Scientist: The target is a bacterial NIPSNAP domain-containing protein: MIIFQRTASIAPGKAGPALAFAHEIAKTFKAMTSLDLTVMMPVGGNPNRVAWRASYKDLAQMDEMTMKMMSDKNYMSQVASAADLFIPGSVNDEIWRTV

The starting antibody Fv, with heavy (HC) and light (LC) chains each numbered sequentially, is: VH: QVQLVQSGAEVKKPGASVKVSCKAFGYEFFVYPIHWVRQAPGQGLEWVGWIRTVSEKTNYAQKFQGRVTMTRDTSISTAYMELSRLRSDDTAVYYCARMNNFGMALDIWGQGTMVTVSS VL: DIQMTQSPSSVSASVGDRVTIACRASESISAYLNWYQQRPGKAPQLLIYALAFLQSGVPSRFSGSGSGTDFTLTINSLQPEDFATYYCQQFADLPWTFGGGTKLEIK

Predicted starting complex, target first:
């Protein structure tokens, strides 16, 4: 199983809009892929972060779903409209395999 | 220090082929697609195509379809662009560039590889 | 293909000036526009993505605006290091396409 996780730092004063955006993305992802995208907030450390996590059967499914999302104008518009909610350069992606 | 390092300049005759390499450092090469963009001397930027490094799937600009092949070797974090049946108007600097996390822009560029096609 | 037209092709300005560079798309691209800076002899560098958002490390004197088909890059308080060529680029559809460039010359 493949686990994708994206973490981003929230820009000052943007916590409410950033969390709302994170849930909107999860809703769009579920509607388009039938897969869950879990929105997460930190329990400790810097509180001004949000993360998204998805599980895929394999790398091929992850690639297929990623391309599907990127080809969708509604999804891309949601992402583009939200870019000022996060600190520039703060997005970090990790890909893990379960063992 | 995230960077892309390209192979050195090439001089080719019309009808030959060239293969340019692009080695990634300091990030998860497998995760980020690679685009190729060229610039003829004194001219603007022209998109050649891209490769999804995770799957090796590609899209090419129509004018290069049938002459360009993009590949990658994940074991050495390297992308390749091969252009065949070269002609004098293929003379350009060829850049590789990484697509950002959002799939919106080219945030890291290689230094460029000059390809000169002359008889 | 979506054609991108930049104007002017070159501009001369003094340090401290405010400079604007225009970019027009042949069809609506919403906010799917990036700006790149290319200094002489160097690779392009991402300056602004998704219309108005600064890439990490880009000074706040740079800003982008516009919508639909008409877009503007603005440089407030021009600095000597801003001597470069600026390219707009759309990412609304494949192939990705660039404007012809605007060369900024410091007087």
């Amino acid at each position: 199983m493949i686990i994708f996780q994206r973490t981003a730092s929230i820009a000052p004063g943007k916590a409410g809009p950033a969390l709302a955006f994170a849930h909107e993305i999860a809703k769009t992802f579920k509607a388009m892929t039938s897969l869950d995208l879990t929105v997460m907030m930190p329990v400790g450390g810097n509180p001004n972060r949000v993360a998204w996590r998805a599980s895929y059967k394999d790398l091929a499914q992850m690639d297929e779903m990623t391309m599907k999302m990127m080809s969708d104008k509604n999804y891309m518009s949601q992402v583009a409209s939200a870019a000022d909610l996060f600190i520039p350069g703060s997005v970090n992606d990790e890909i893990w395999r379960t063992v | 220090q995230v960077q892309l390092v390209q192979s050195g300049a090439e001089v080719k005759k019309p009808g030959a082929s060239v293969k340019v390499s692009c080695k990634a450092f300091g990030y998860e090469f497998f995760v980020y697609p690679i685009h190729w963009v060229r610039q003829a001397p004194g001219q603007g930027l022209e998109w050649v195509g891209w490769i999804r490094t995770v799957s090796e799937k590609t899209n090419y600009a129509q004018k290069f379809q049938g002459r360009v092949t993009m590949t990658r070797d994940t074991s050495i974090s390297t992308a390749y662009m091969e252009l065949s049946r070269l002609r004098s108007d293929d003379t350009a600097v060829y850049y590789c560039a990484r697509m950002n996390n959002f799939g919106m822009a080219l945030d890291i560029w290689g230094q460029g590889t000059m390809v000169t096609v002359s008889s | 293909d979506i054609q991108m037209t930049q104007s002017p092709s070159s501009v001369s300005a003094s340090v401290g000036d405010r400079v604007t560079i225009a970019c027009r798309a042949s069809e609506s691209i919403s906010a799917y526009l990036n700006w790149y800076q290319q200094r002489p002899g160097k690779a392009p560098q991402l300056l602004i993505y998704a219309l108005a958002f600064l890439q990490s490390g880009v000074p706040s004197r740079f800003s982008g605006s516009g919508s639909g088909t008409d877009f503007t890059l603005t440089i407030n308080s021009l600095q000597p290091e801003d001597f470069a060529t600026y390219y707009c680029q759309q990412f609304a559809d494949l192939p990705w396409t660039f404007g012809g460039g605007t060369k900024l010359e410091i007087k």

Every structure and binding effect discussed here is predicted by computation rather than measured.

What does the first step, LC F53W, do?

Colleague: Predicted affinity rises, making this the current lead. LC Phe53 rests against target Ala83 and Asp84. As the pose shifts, tryptophan covers target Val79, Ala82 and Ala83 and hydrogen-bonds to the Val79 backbone. A broader ring with an NH donor seems to suit this nonpolar stretch of helix.

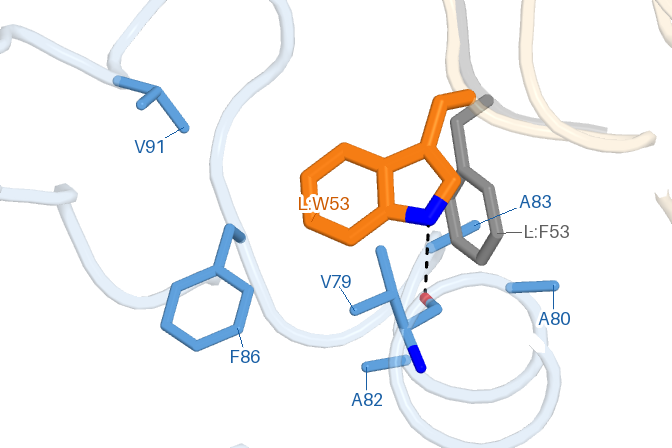
LC F53W (old side chain gray, new orange) is shown with target residues in blue, including Val79, Ala82 and Ala83. Throughout, dashed lines are the polar contacts of just the one model drawn; some don't hold up in repeat predictions, and the text doesn't count them.

Scientist: What about LC A52P with LC L54I?

Colleague: Computed binding goes down, so neither is kept. Their faint contacts with target Ala83 and Pro88 disappear, and LC Trp53 leaves target Val79, bonding to the Ala80 backbone instead. The pair may distort the loop holding the tryptophan.

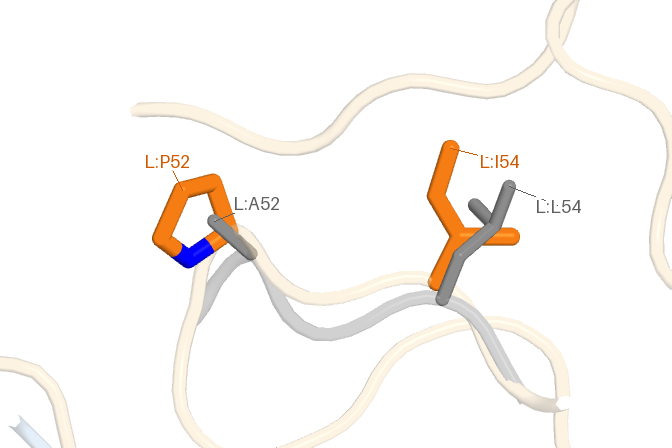
LC A52P and L54I are shown, with no target residue close enough to draw.

Scientist: And HC N101S together with LC W53V?

Colleague: They are predicted to be tolerated, without displacing the current lead. Serine keeps HC Asn101's backbone hydrogen bond to target Arg6 but loses its bond to Asp93, while valine reaches only target Ala83. New contacts may compensate, including a hydrogen bond from HC Tyr32 to target Asp93.

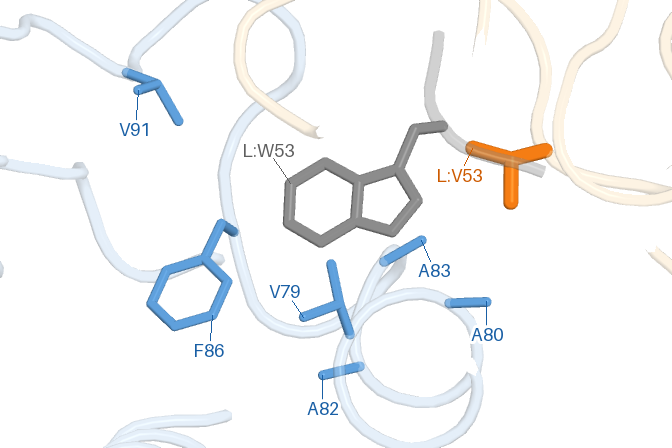
LC W53V appears beside target Val79, Ala82 and Ala83.

Scientist: How does HC R52S fare?

Colleague: It is predicted to bind more weakly and is dropped. HC Arg52 forms a salt bridge with target Asp63 and lies against Met67. Serine only grazes that aspartate, so the lost charge and reach probably explain the cost.

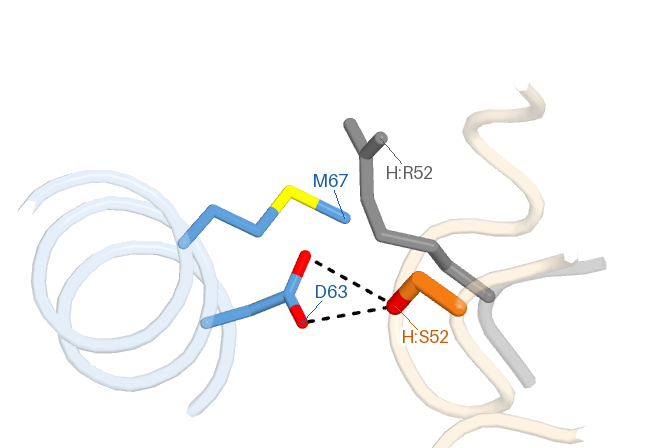
HC R52S is shown with target Asp63 and Met67.

Scientist: What if HC R52Y is paired with LC W53V?

Colleague: Predicted affinity falls sharply, and the current lead stays. The antibody cannot be placed reliably, so its new contacts are unknown. Removing both the salt bridge to target Asp63 and the tryptophan's hold on the helix may be too much, though their shares cannot be separated.

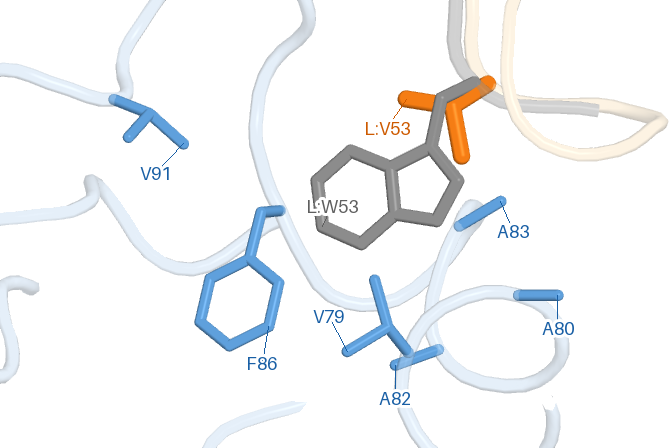
LC W53V is overlaid on the earlier pose, near target Val79, Ala82 and Ala83.

Scientist: Does HC V54I change anything?

Colleague: Computed binding holds steady, and valine stays. Both side chains sit against target Leu59 and Asp63, so the extra carbon finds no new partner.

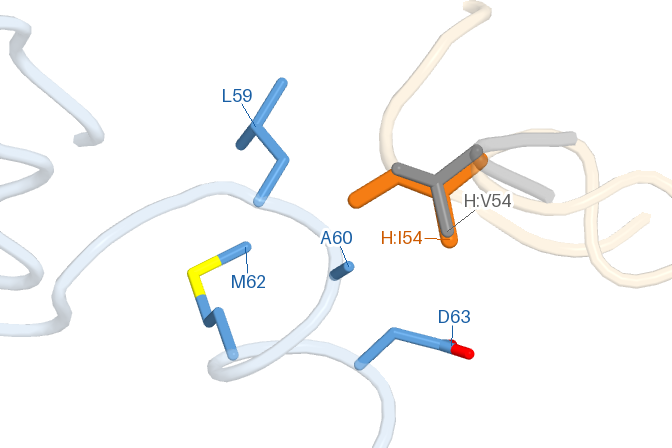
HC V54I appears with target Leu59, Ala60, Met62 and Asp63.

Scientist: And the substitution HC V31M?

Colleague: Predicted affinity is about the same, so it is not adopted. Methionine meets target Ile95 as valine does, suggesting that a short nonpolar side chain suffices.

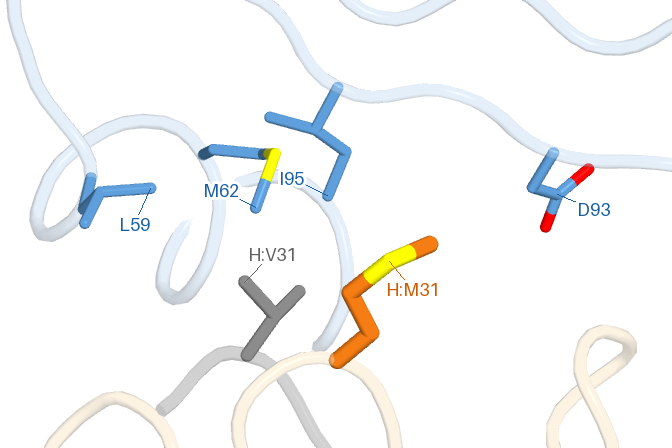
HC V31M is drawn near target Leu59 and Ile95.

Scientist: What comes of HC W50F plus HC M99V?

Colleague: This step is predicted to be tolerated, but is not carried forward. The smaller residues give up HC Trp50's contact with target Met67 and HC Met99's light touch on target Met70. Those contacts appear dispensable, or are offset by added packing between HC Arg52 and target Asp63.

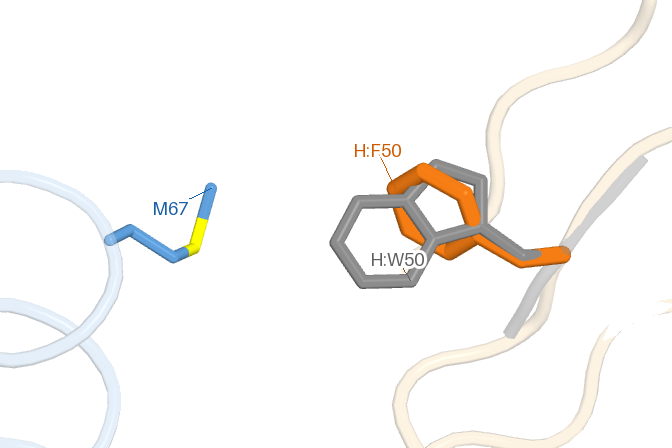
HC W50F is shown beside target Met67.

Scientist: What happens with HC N101F?

Colleague: It is predicted to be damaging, so asparagine remains. The ring reaches target Phe4, Met62 and Ile95, but the hydrogen bonds to Arg6 and Asp93 vanish. Hydrophobic contact apparently cannot repay the loss of bonds to these charged residues.

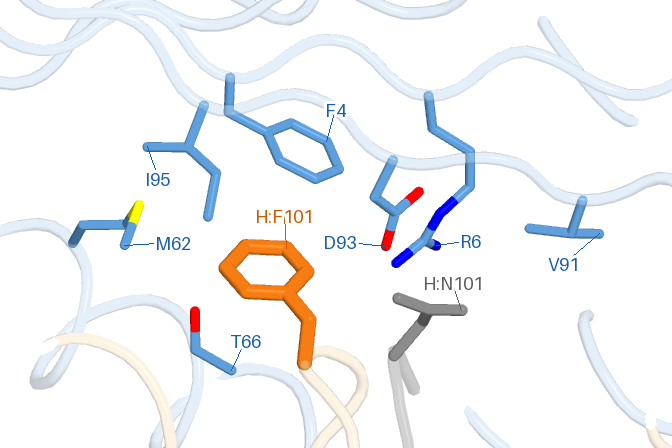
HC N101F appears among target Phe4, Arg6, Met62, Asp93 and Ile95.

Scientist: And next door, HC F102Q?

Colleague: Computed binding goes up, and this becomes the current lead. Phenylalanine touches target Arg6 and Val91, whereas glutamine retains only Arg6. A polar amide may be a better neighbor for that charge. Contacts also rearrange elsewhere, with HC Val31 moving from target Ile95 to Leu59 and LC Tyr32 gaining target Met70, so the cause is uncertain.

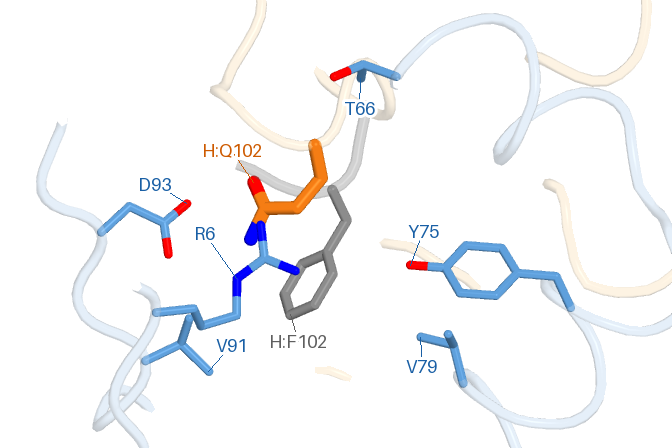
HC F102Q is shown with target Arg6, Val91 and Asp93.

Scientist: How about HC N101R with HC G103I?

Colleague: Predicted affinity stays level, and neither is retained. HC position 101 leaves target Asp93 to contact Met67 and form a salt bridge with Asp63, while HC Arg52 loses its own bridge there. One arginine seems simply to replace the other. HC Ile103, like the glycine, only skims the target, and HC Gln102 gains hydrogen bonds to target Arg6 and Thr66.

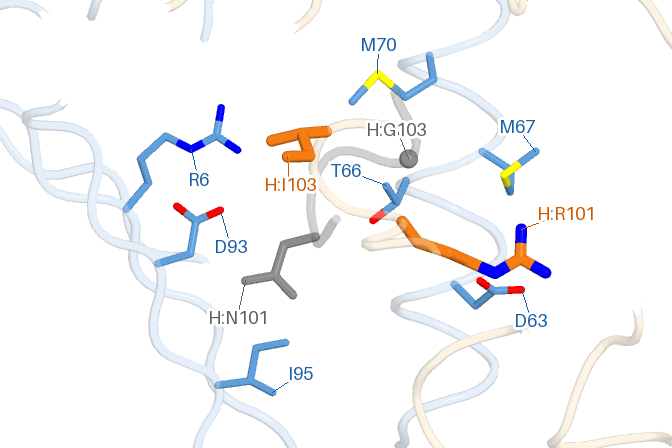
HC N101R and G103I appear near target Arg6, Asp63, Met67 and Asp93.

Scientist: What does HC Y32I do?

Colleague: The variant is less likely to bind, by the model, and is set aside. HC Tyr32 merely brushes target Ile95, and isoleucine makes no lasting contact. However, HC Asn101 also loses its hydrogen bond to target Asp93, so the tyrosine may help position it.

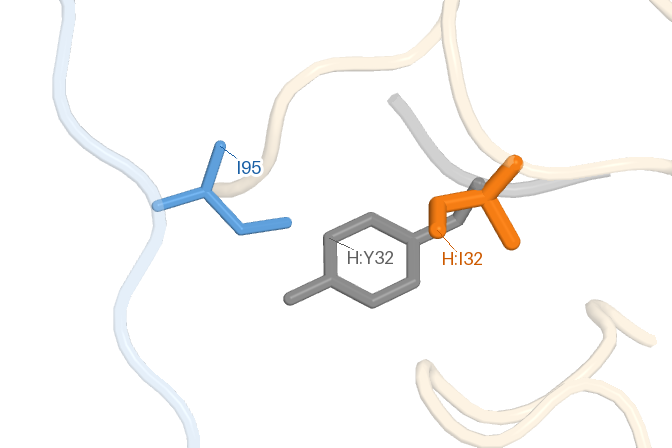
HC Y32I is drawn with target Ile95.

Scientist: And HC E56G?

Colleague: Computed binding is essentially unchanged, and glutamate stays. Neither residue engages the target consistently, which fits that result.

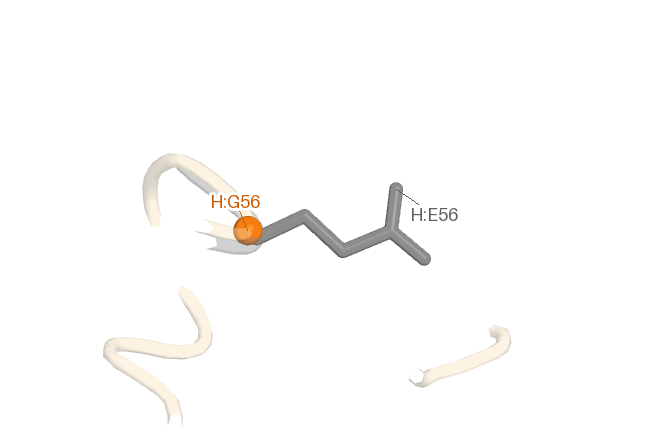
HC E56G is shown, with no target residue within drawing range.

Scientist: What about combining HC F29L and HC M99Q?

Colleague: The pair is predicted to be advantageous, and both join the current lead. HC position 29 has no stable target contact before or after, and glutamine loses HC Met99's slight touch on target Met67. HC Arg52 regains its packing against that target methionine. The effect may be indirect, and neither substitution can be credited alone.

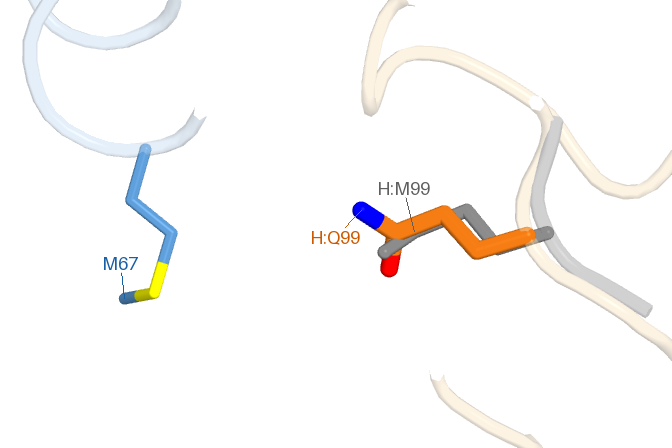
HC M99Q appears beside target Met67.

Scientist: How does HC F30R turn out?

Colleague: It is predicted to bind more tightly and becomes the current lead. Phenylalanine has no steady partner, whereas arginine lies against target Leu59, probably using its nonpolar stem. It also approaches target Arg97, but any repulsion between the like charges seems to be outweighed.

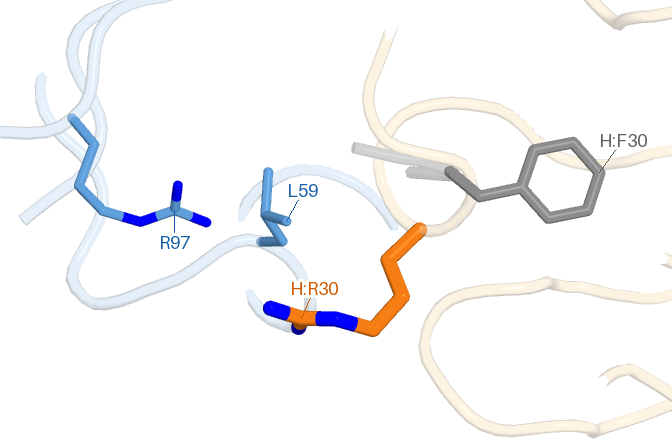
HC F30R is shown with target Leu59 and Arg97.

Scientist: What follows from LC S30G?

Colleague: Predicted affinity hardly moves, so serine stays. Its glancing contact with target Lys73 goes, while LC Ala31 picks up target Met76, apparently an even exchange.

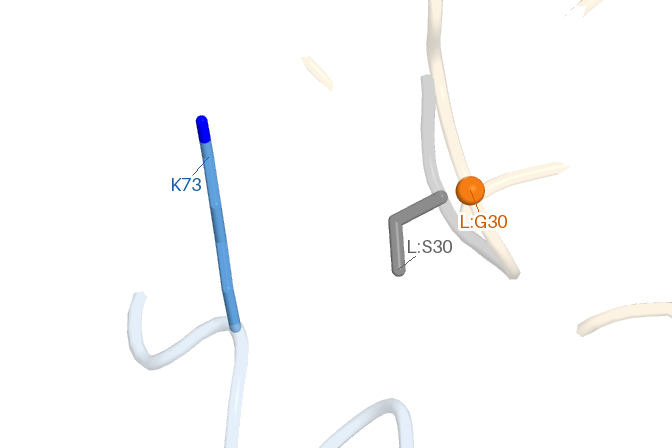
LC S30G is drawn near target Lys73.

Scientist: And HC Q102I?

Colleague: It is predicted to be tolerated, with the current lead keeping glutamine. Isoleucine preserves the contact with target Arg6 and adds Asp93. Since a nonpolar residue does about as well, the earlier gain here may owe more to removing the bulky ring than to adding polarity.

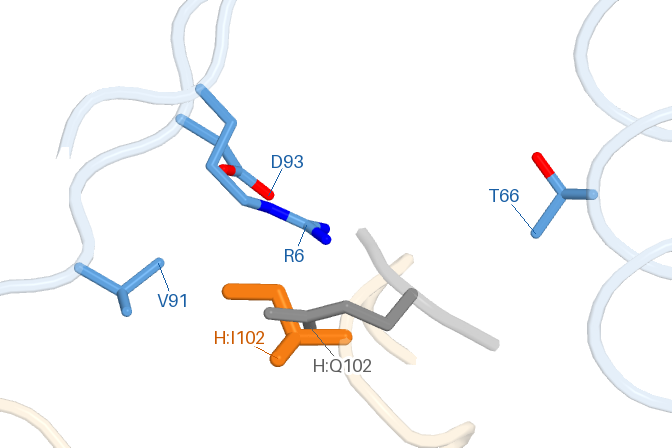
HC Q102I appears with target Arg6, Thr66, Val91 and Asp93.

Scientist: What does LC L54I do by itself?

Colleague: Computed binding stays about the same, and leucine remains. Both residues rest on target Pro88, and isoleucine's added backbone hydrogen bond with target Gly89 brings no clear benefit. This points to proline as the likelier problem in the earlier pair, although the surrounding design now differs.

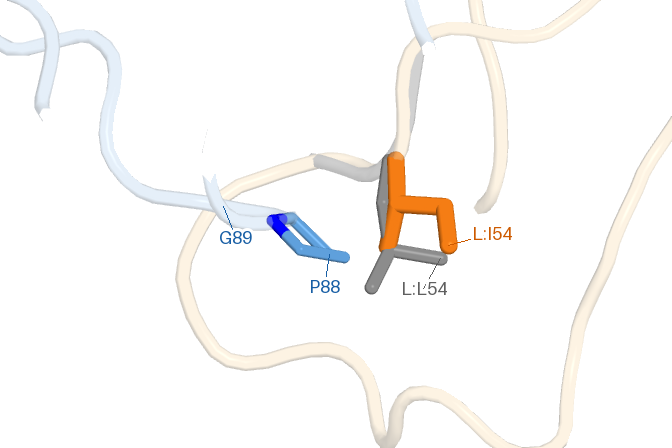
LC L54I is shown beside target Pro88 and Gly89.

Scientist: Which design comes out best overall?

Colleague: The one carrying LC F53W with HC F29L, F30R, M99Q and F102Q, which is predicted to bind far more tightly than the start: VH: QVQLVQSGAEVKKPGASVKVSCKAFGYELRVYPIHWVRQAPGQGLEWVGWIRTVSEKTNYAQKFQGRVTMTRDTSISTAYMELSRLRSDDTAVYYCARQNNQGMALDIWGQGTMVTVSS VL: DIQMTQSPSSVSASVGDRVTIACRASESISAYLNWYQQRPGKAPQLLIYALAWLQSGVPSRFSGSGSGTDFTLTINSLQPEDFATYYCQQFADLPWTFGGGTKLEIK

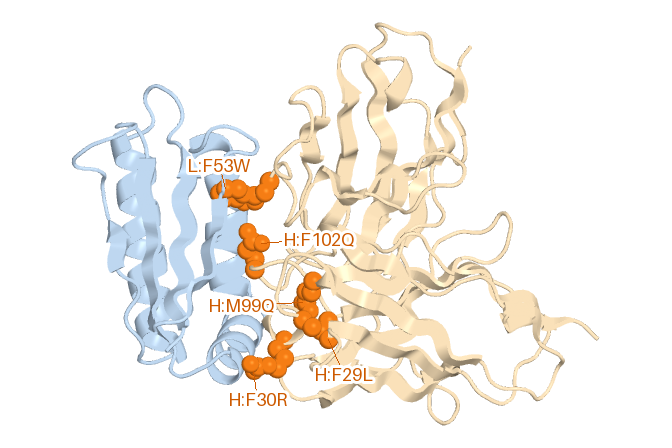
The final complex shows the target in pale blue, the binder in pale orange and side chains that differ from the start as orange spheres.

Scientist: So what does this target want from a binder?

Colleague: The predictions favor polar anchors alongside broad nonpolar contact. Target Asp63 prefers a positive partner, here HC Arg52, and target Asp93 a hydrogen bond, here from HC Asn101 with apparent support from HC Tyr32. Tryptophan at LC 53 spans target Val79, Ala82, Ala83, Phe86 and Val91, while LC Tyr32 and LC Phe91, neither of them varied, cover target Met70 and Met76.

They also favor arginine over phenylalanine at HC 30, a medium-sized nonaromatic residue at HC 102, and HC Leu29 with HC Gln99 as a pair. They argue against leaving target Asp63 without a salt bridge, placing phenylalanine at HC 101 or 102, trading HC Tyr32 for isoleucine and, less certainly, putting proline at LC 52.